The nanobody in this study was modelled against a largely helical surface of a RelE/StbE family addiction module toxin from Eggerthellaceae. In the starting complex it covered a patch of hydrophobic side chains mixed with lysines and a glutamate, using all three of its CDR loops and one framework residue. All structures and outcomes here were computed rather than measured, and real binding may differ.

Target sequence: MYRSINSPAFERDVKKCMKKHWDMGSFKAAISAILHSDEEPIPLKYNDHALSGNLQGKRELHVKGRTSDWLIMYEIVDGVVGFARTGGHDDLF

Starting nanobody: QVQLQESGGGLVQPGGSLRLSCAASGTSVSIDFMGWYRQAPGKERELVASILIEDMRLYAESVEGRFTISRDNVKNTLYLQMNSLKPEDTAMYYCRDLVTGSWGQGTQVTVSS

This is the structural model for those sequences.
């Protein structure tokens, strides 16, 4: 399992998701999938993929699958997961 | 089936302190994704503090620096240390298992001169 760090922006984003009553069980499962990705592939349902352009080096994952608007943006540097942002597409881009 | 039992509420003077506890019981209990909520009369329940994966601790702005969330994984117990209490903190306090959505029955905190 990877170690992780959280940006201040990610922590603020999580508070917003919680205030909107978004599903924290799905969130925990998605986070766990990212953290265990050194041992097991991230399940295809999450549509995990690399970002490009100004976000090169970062990845995004869809918390509730391909039709979900809920994203987690993260990166992996030197074996550590850095959680950058989470929330709806319009809030992040 | 997870059961949550809050305790530690009471009447306290402004500037005082209280420590709330939430004991979790049931089969395969986990306290990895837990939160404290409160509800004042006539208001919606609001998030006060949460503790998530990797001990990420999140606080409502109104309680930042005064409240501390913690847990004891051996006792399956969630805590809320409340310092520098204000009349505005008067509410019913609930713990919540954020994974299952389960609520405790609540414990009353009253801050009054």
């Amino acid at each position: 399992m990877y170690r992780s760090i959280n940006s201040p922006a990610f922590e603020r984003d999580v508070k917003k998701c919680m205030k909107k009553h978004w599903d924290m069980g799905s969130f925990k499962a998605a986070i766990s999938a990212i953290l265990h990705s050194d041992e097991e592939p991230i399940p295809l349902k999450y549509n995990d993929h690399a970002l490009s352009g100004n976000l090169q080096g970062k990845r995004e994952l869809h918390v509730k699958g391909r039709t979900s608007d809920w994203l987690i943006m993260y990166e992996i540097v030197d074996g550590v997961v850095g959680f950058a942002r989470t929330g709806g597409h319009d809030d992040l881009f | 089936q997870v059961q949550l039992q809050e305790s530690g509420g009471g009447l306290v003077q402004p500037g005082g302190s209280l420590r709330l506890s939430c004991a979790a019981s049931g089969t395969s209990v986990s306290i990895d994704f837990m939160g404290w909520y409160r509800q004042a009369p006539g208001k919606e329940r609001e998030l006060v503090a949460s503790i998530l994966i990797e001990d990420m601790r999140l606080y409502a702005e109104s309680v930042e620096g005064r409240f501390t969330i913690s847990r004891d994984n051996v006792k399956n117990t969630l805590y809320l240390q409340m310092n520098s209490l204000k009349p505005e903190d008067t509410a019913m306090y609930y713990c919540r298992d954020l994974v299952t959505g389960s609520w405790g029955q609540g414990t009353q905190v009253t801050v009054s001169s």

Residues are numbered sequentially along each chain, not by an antibody scheme. Every mutation was made in the nanobody, and each mutant was built from and compared with the working design, the best one up to that point.

## Mutant 1: L58G

L58G was predicted to bind far worse. In CDR2, L58 had rested against the target's E11, V14 and K15, along one face of a helix, and the mutant could not be placed with confidence. Glycine has no side chain, so it probably left that face uncovered.

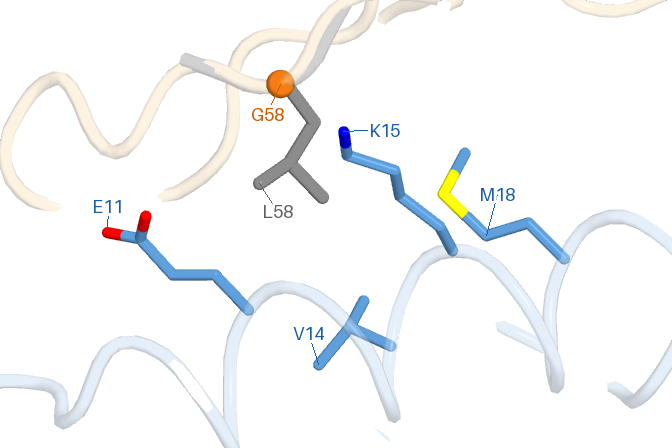
L58G overlaid on the earlier pose near target E11, V14 and K15, with the old side chain gray, the new residue orange and target residues blue. In every panel, a dashed line is a polar contact in that particular model; the text goes by what most predictions agree on, which may be fewer bonds.

## Mutant 2: L52W+M56L

The CDR2 pair L52W+M56L ranked much worse. L52 had only grazed the target's V14, whereas M56 had stretched across its N6, F10, E11 and V14. No reliable complex emerged, and either the bulky tryptophan or the shorter, branched leucine could have been responsible.

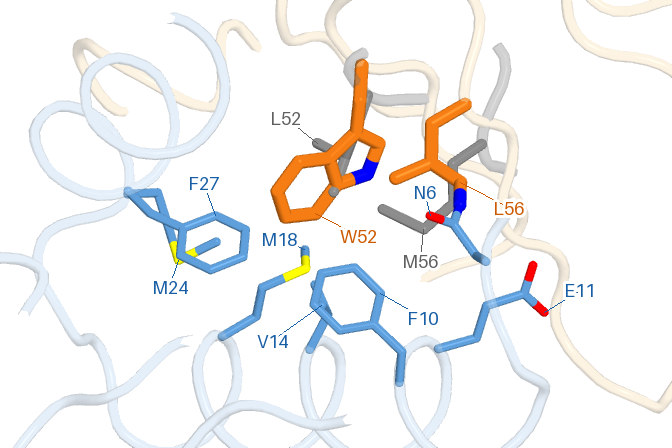
L52W+M56L beside target N6, F10, E11 and V14.

## Mutant 3: V99Y

V99Y was expected to hurt badly. The CDR3 valine had sat at the edge of the target's G25 and K28, and with tyrosine the binding position became uncertain. A light contact does not guarantee spare room, and the ring may have been too large.

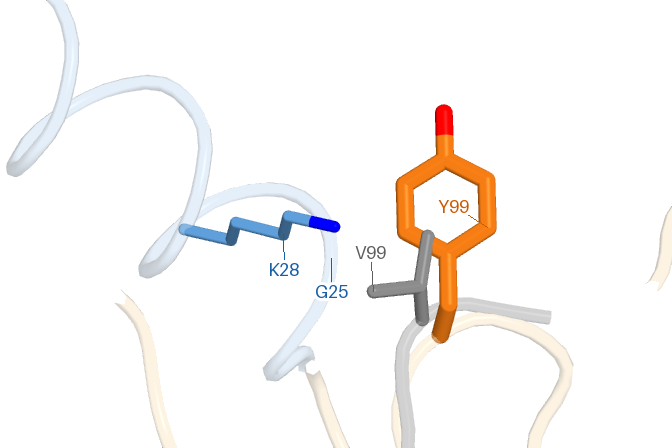
V99Y near target G25 and K28.

## Mutant 4: D32L+L58R

With D32L+L58R, predicted binding was far weaker, and no dependable pose was found. Leucine could not keep the salt bridge from CDR1's D32 to the target's K28, while arginine put a positive charge where L58 had met the target's V14 and K15. Their separate costs remained unknown.

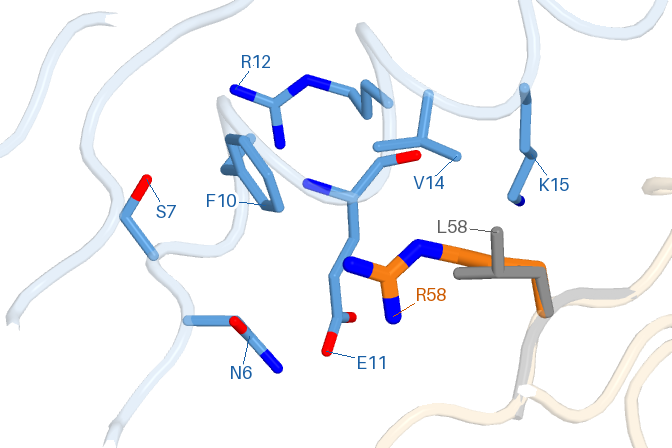
L58R overlaid on the earlier pose near target E11, V14 and K15.

## Mutant 5: S50R+L98F

S50R+L98F ranked far below the working design. S50 in CDR2 had skimmed the target's M18, and L98 in CDR3 had nestled against M18 and M24. Two larger side chains may have crowded these methionines, but the model was too uncertain to show it.

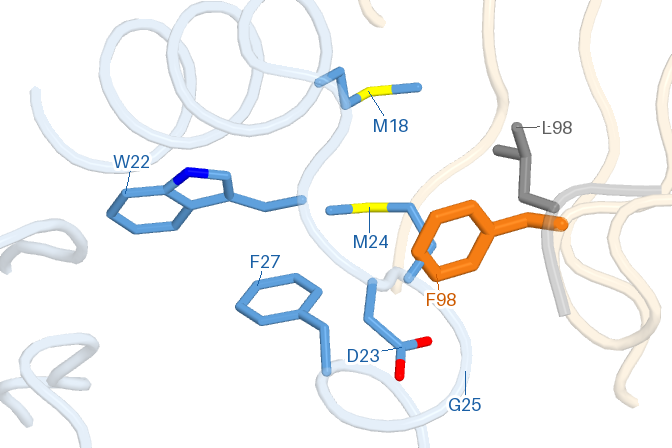
L98F overlaid on the earlier pose near target M18 and M24.

## Mutant 6: S50I

S50I left predicted binding about the same. Isoleucine made fuller contact with the target's M18 than serine had, as suits two nonpolar side chains. Elsewhere, the nanobody's E54 reached the target's M1, while its M56 lost touch with the target's E11. Gains and losses may have cancelled, and the mutation was not kept.

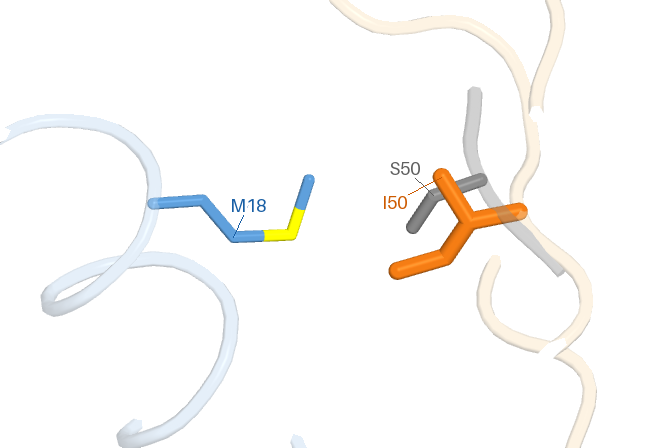
S50I beside target M18.

## Mutant 7: S30Y+V99H

A large loss of affinity was predicted for S30Y+V99H. S30 in CDR1 and V99 had both lightly brushed the target's K28, and the mutant had no trustworthy placement. A ring at position 99 again accompanied a poor result, though the tyrosine at 30 could also have contributed.

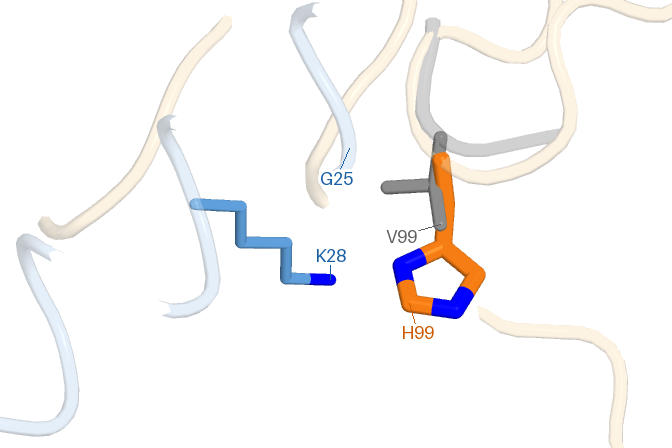
V99H near target G25 and K28.

## Mutant 8: L52R

L52R was predicted to bind much more weakly. The leucine's slight contact with the target's V14 hardly explained why the complex became so uncertain. Possibly the long, charged arginine was unwelcome beside this nonpolar patch.

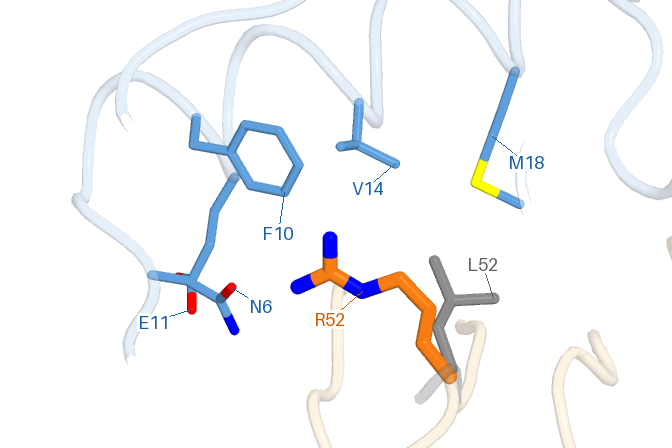
L52R overlaid on the earlier pose near target F10, V14 and M18.

## Mutant 9: L58Y+Y59L

L58Y+Y59L also ranked far worse. L58 had lain along the target's helix while neighbouring Y59 hydrogen-bonded through its backbone to the target's K15, and no convincing pose survived. Leucine can in principle make the same backbone bond, which casts suspicion on the ring at 58 without isolating it.

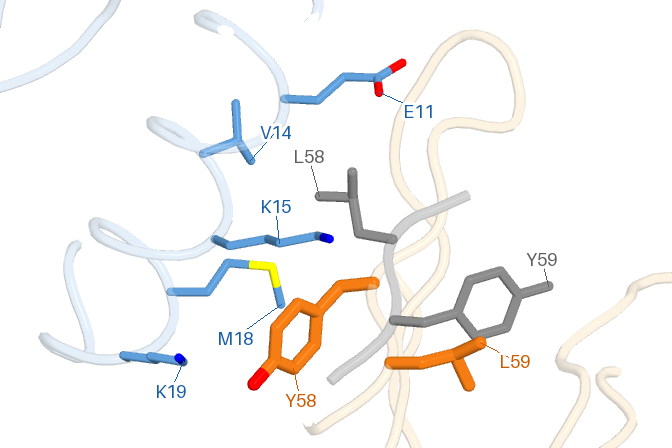
L58Y+Y59L near target E11, V14 and K15.

## Mutant 10: I53F+Y59I

I53F+Y59I was predicted to bind better and became the working design. In CDR2, I53 had touched the target's I31 and L35. Phenylalanine kept the first and traded the second for F83, on a target strand, while I59 preserved the backbone bond to K15. Contact between aromatic rings was a plausible source of the gain, although the two mutations were not tested separately.

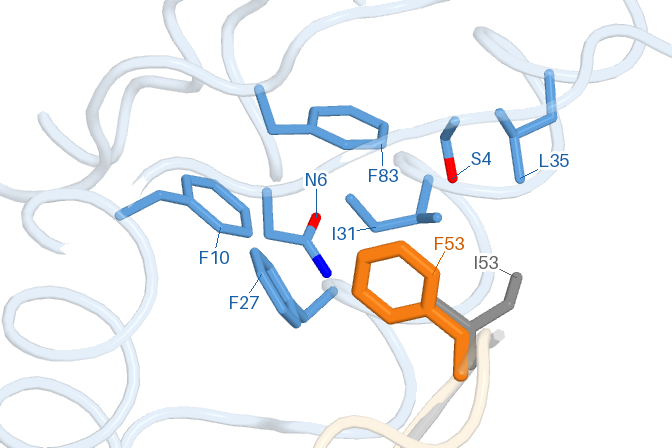
I53F among target F10, I31, L35 and F83.

## Mutant 11: D32S+I59Y

D32S+I59Y was expected to help, and it was carried forward. By this stage D32 had only slight contact with the target's K28, so serine, which stayed just as marginal, had no salt bridge to lose. The restored Y59 kept the backbone bond to the target's K15, and V99 settled against K28. These small shifts did not reveal which mutation mattered.

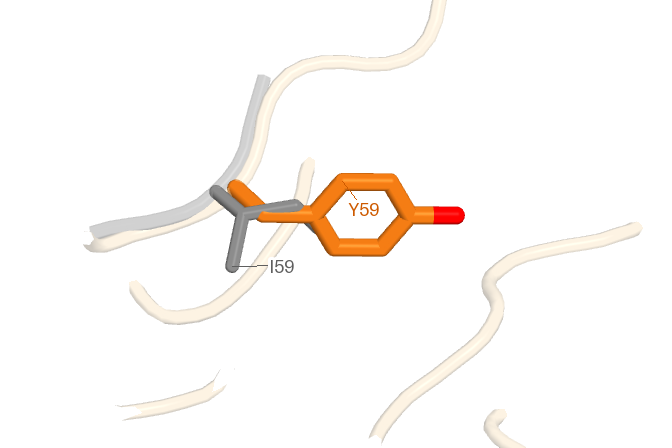
I59Y, with no target residue close enough to be drawn.

## Mutant 12: I31V

The nanobody mutation I31V ranked about level with the working design and was set aside. Both side chains at this CDR1 position merely grazed the target's K28, so removing one carbon apparently cost little.

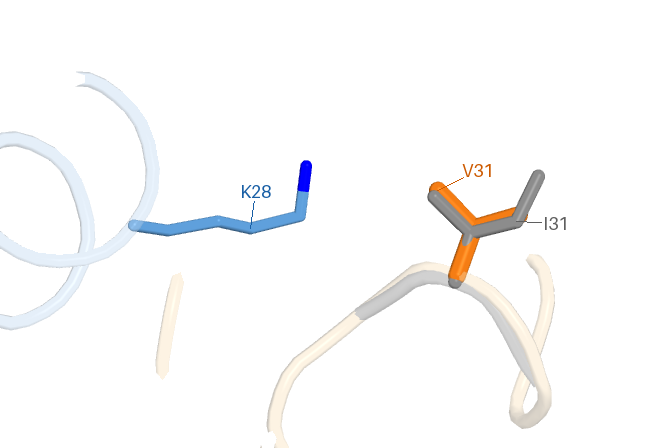
Nanobody I31V near target K28.

## Mutant 13: F53V

F53V was predicted to bind far more weakly. In the working design, the ring lay among the target's N6, F10, I31 and F83. Valine reached only the target's I31, and the nanobody shifted position. This single change suggested that a large side chain here anchored the complex.

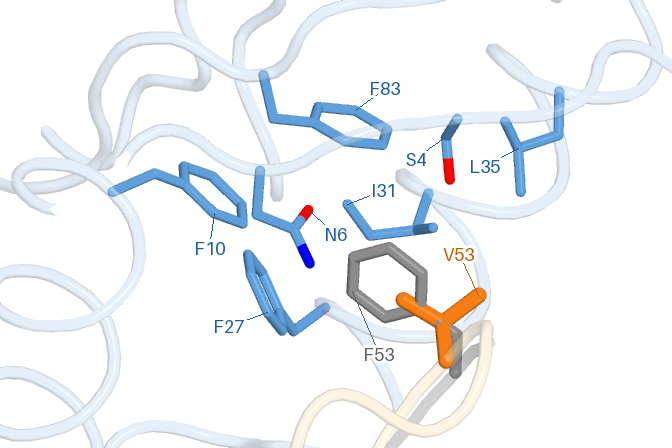
F53V among target N6, F10, I31 and F83.

## Mutant 14: F33H+F53L

The ranking fell sharply with F33H+F53L, which could not be confidently positioned. F33 in CDR1 had leaned on the target's F27 and K28, and histidine offered a smaller, more polar ring. Leucine meanwhile removed the aromatic ring from the pocket around the target's F83. Either change could have loosened the hydrophobic contact.

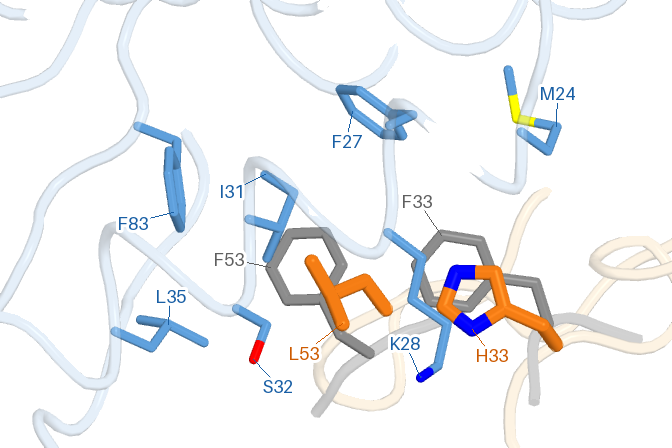
F33H+F53L overlaid on the earlier pose near target F27, K28, I31 and F83.

## Mutant 15: L58D+L98G

L58D+L98G was expected to hurt severely, and its pose was unresolved. Aspartate brought a negative charge near the target's E11 and V14, while glycine removed the side chain that had covered its M18 and M24. Losing two nonpolar contacts together was a likely cause.

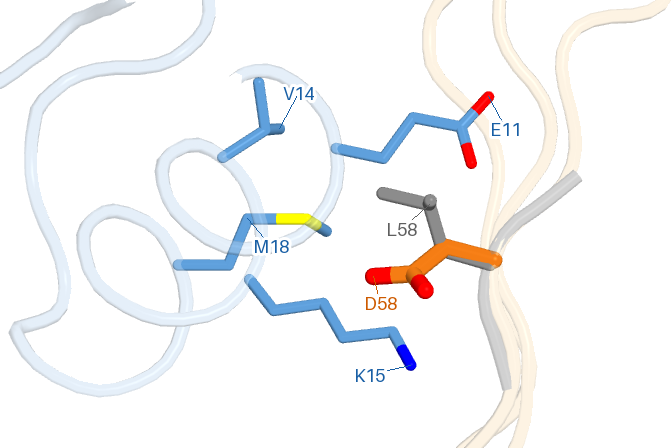
L58D overlaid on the earlier pose near target E11, V14 and K15.

## Mutant 16: M56L

On its own, M56L ranked much worse. Methionine had spanned the target's N6, F10 and E11, but leucine retained only E11. Although both are hydrophobic, methionine's longer, unbranched chain seemed necessary for that reach. This mutation may therefore also have contributed to the result of mutant 2.

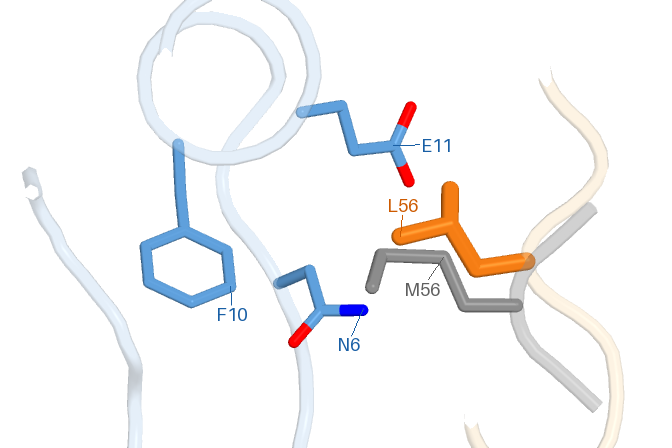
M56L beside target N6, F10 and E11.

## Mutant 17: E54Q

E54Q was predicted to bind more tightly and became the working design. In CDR2, glutamate had scarcely reached the target's S4. Glutamine hydrogen-bonded to the S4 side chain and to the backbone of Y2 and S4, probably because its amide can donate hydrogen bonds as well as accept them. M56 also regained the target's V14, while V99 eased away from K28.

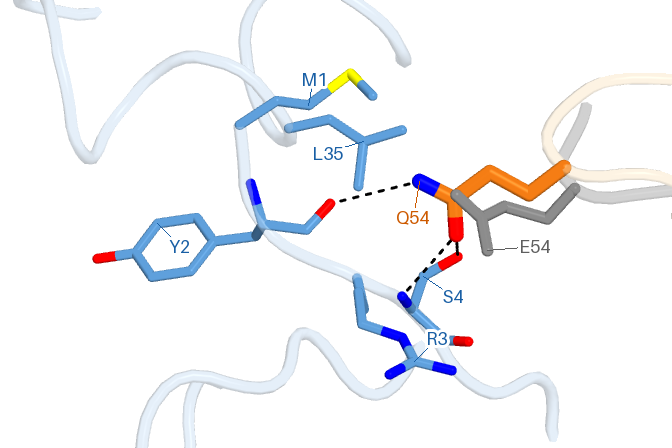
E54Q beside target Y2, R3 and S4.

## Mutant 18: Q54F

Q54F was predicted to bind far worse, so glutamine stayed. Phenylalanine lay against the target's M1, S4 and L35, but its ring could not make the hydrogen bonds to Y2 and S4. Nonpolar contact was apparently a poor substitute beside this stretch of backbone.

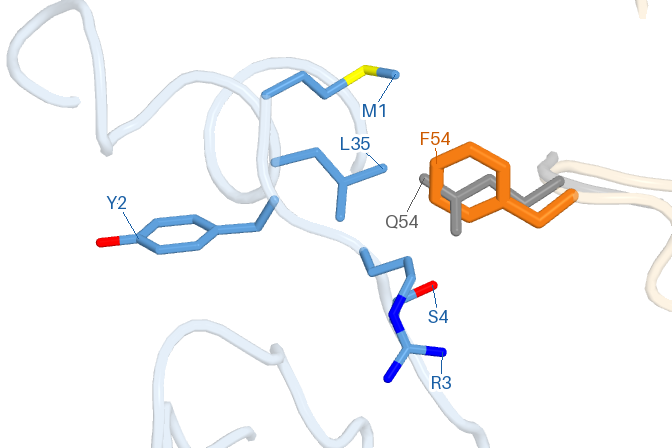
Q54F near target M1, Y2, S4 and L35.

## What the predictions favored

The best design was mutant 17, which carried D32S+I53F+E54Q relative to the start. It ranked far better than the starting nanobody, and its interface was modelled with confidence.

Final nanobody: QVQLQESGGGLVQPGGSLRLSCAASGTSVSISFMGWYRQAPGKERELVASILFQDMRLYAESVEGRFTISRDNVKNTLYLQMNSLKPEDTAMYYCRDLVTGSWGQGTQVTVSS

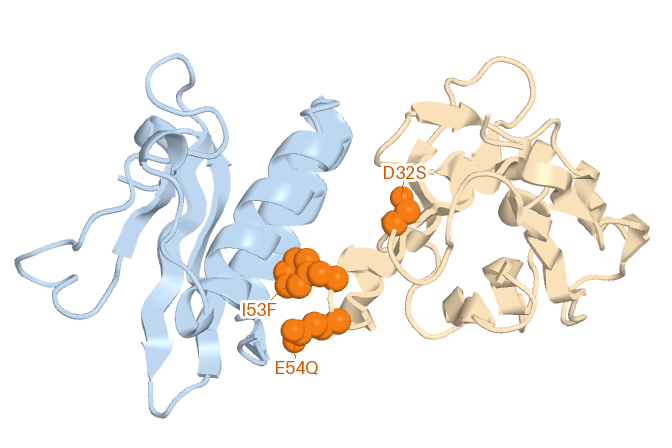
The whole final complex, with the target pale blue, the nanobody pale orange and side chains that differ from the start as orange spheres.

The predictions favored a closely fitted hydrophobic interface with a polar edge, carried mainly by CDR2. They preferred an aromatic ring at nanobody position 53 against the target's F10, I31 and F83, and an amide at 54 to bond with its Y2 and S4. Position 56 was best served by a long, flexible methionine and 58 by leucine, together covering the target from N6 to K15. Position 59 bonded to the target's K15 through its backbone, with either tyrosine or isoleucine.

Around this core, F33 met the target's F27 and K28, framework L47 met M18, L98 met M18 and M24, and a compact V99 sat against G25. The evidence here was thinner, since L47 was never varied and F33 and L98 changed only in pairs. The starting salt bridge to the target's K28 was not needed.

The predictions argued against smaller side chains at 53, leucine at 56, arginine at 52, and rings at 54 or 99. They also favored leaving L58 alone, as every mutant that replaced it ranked far worse.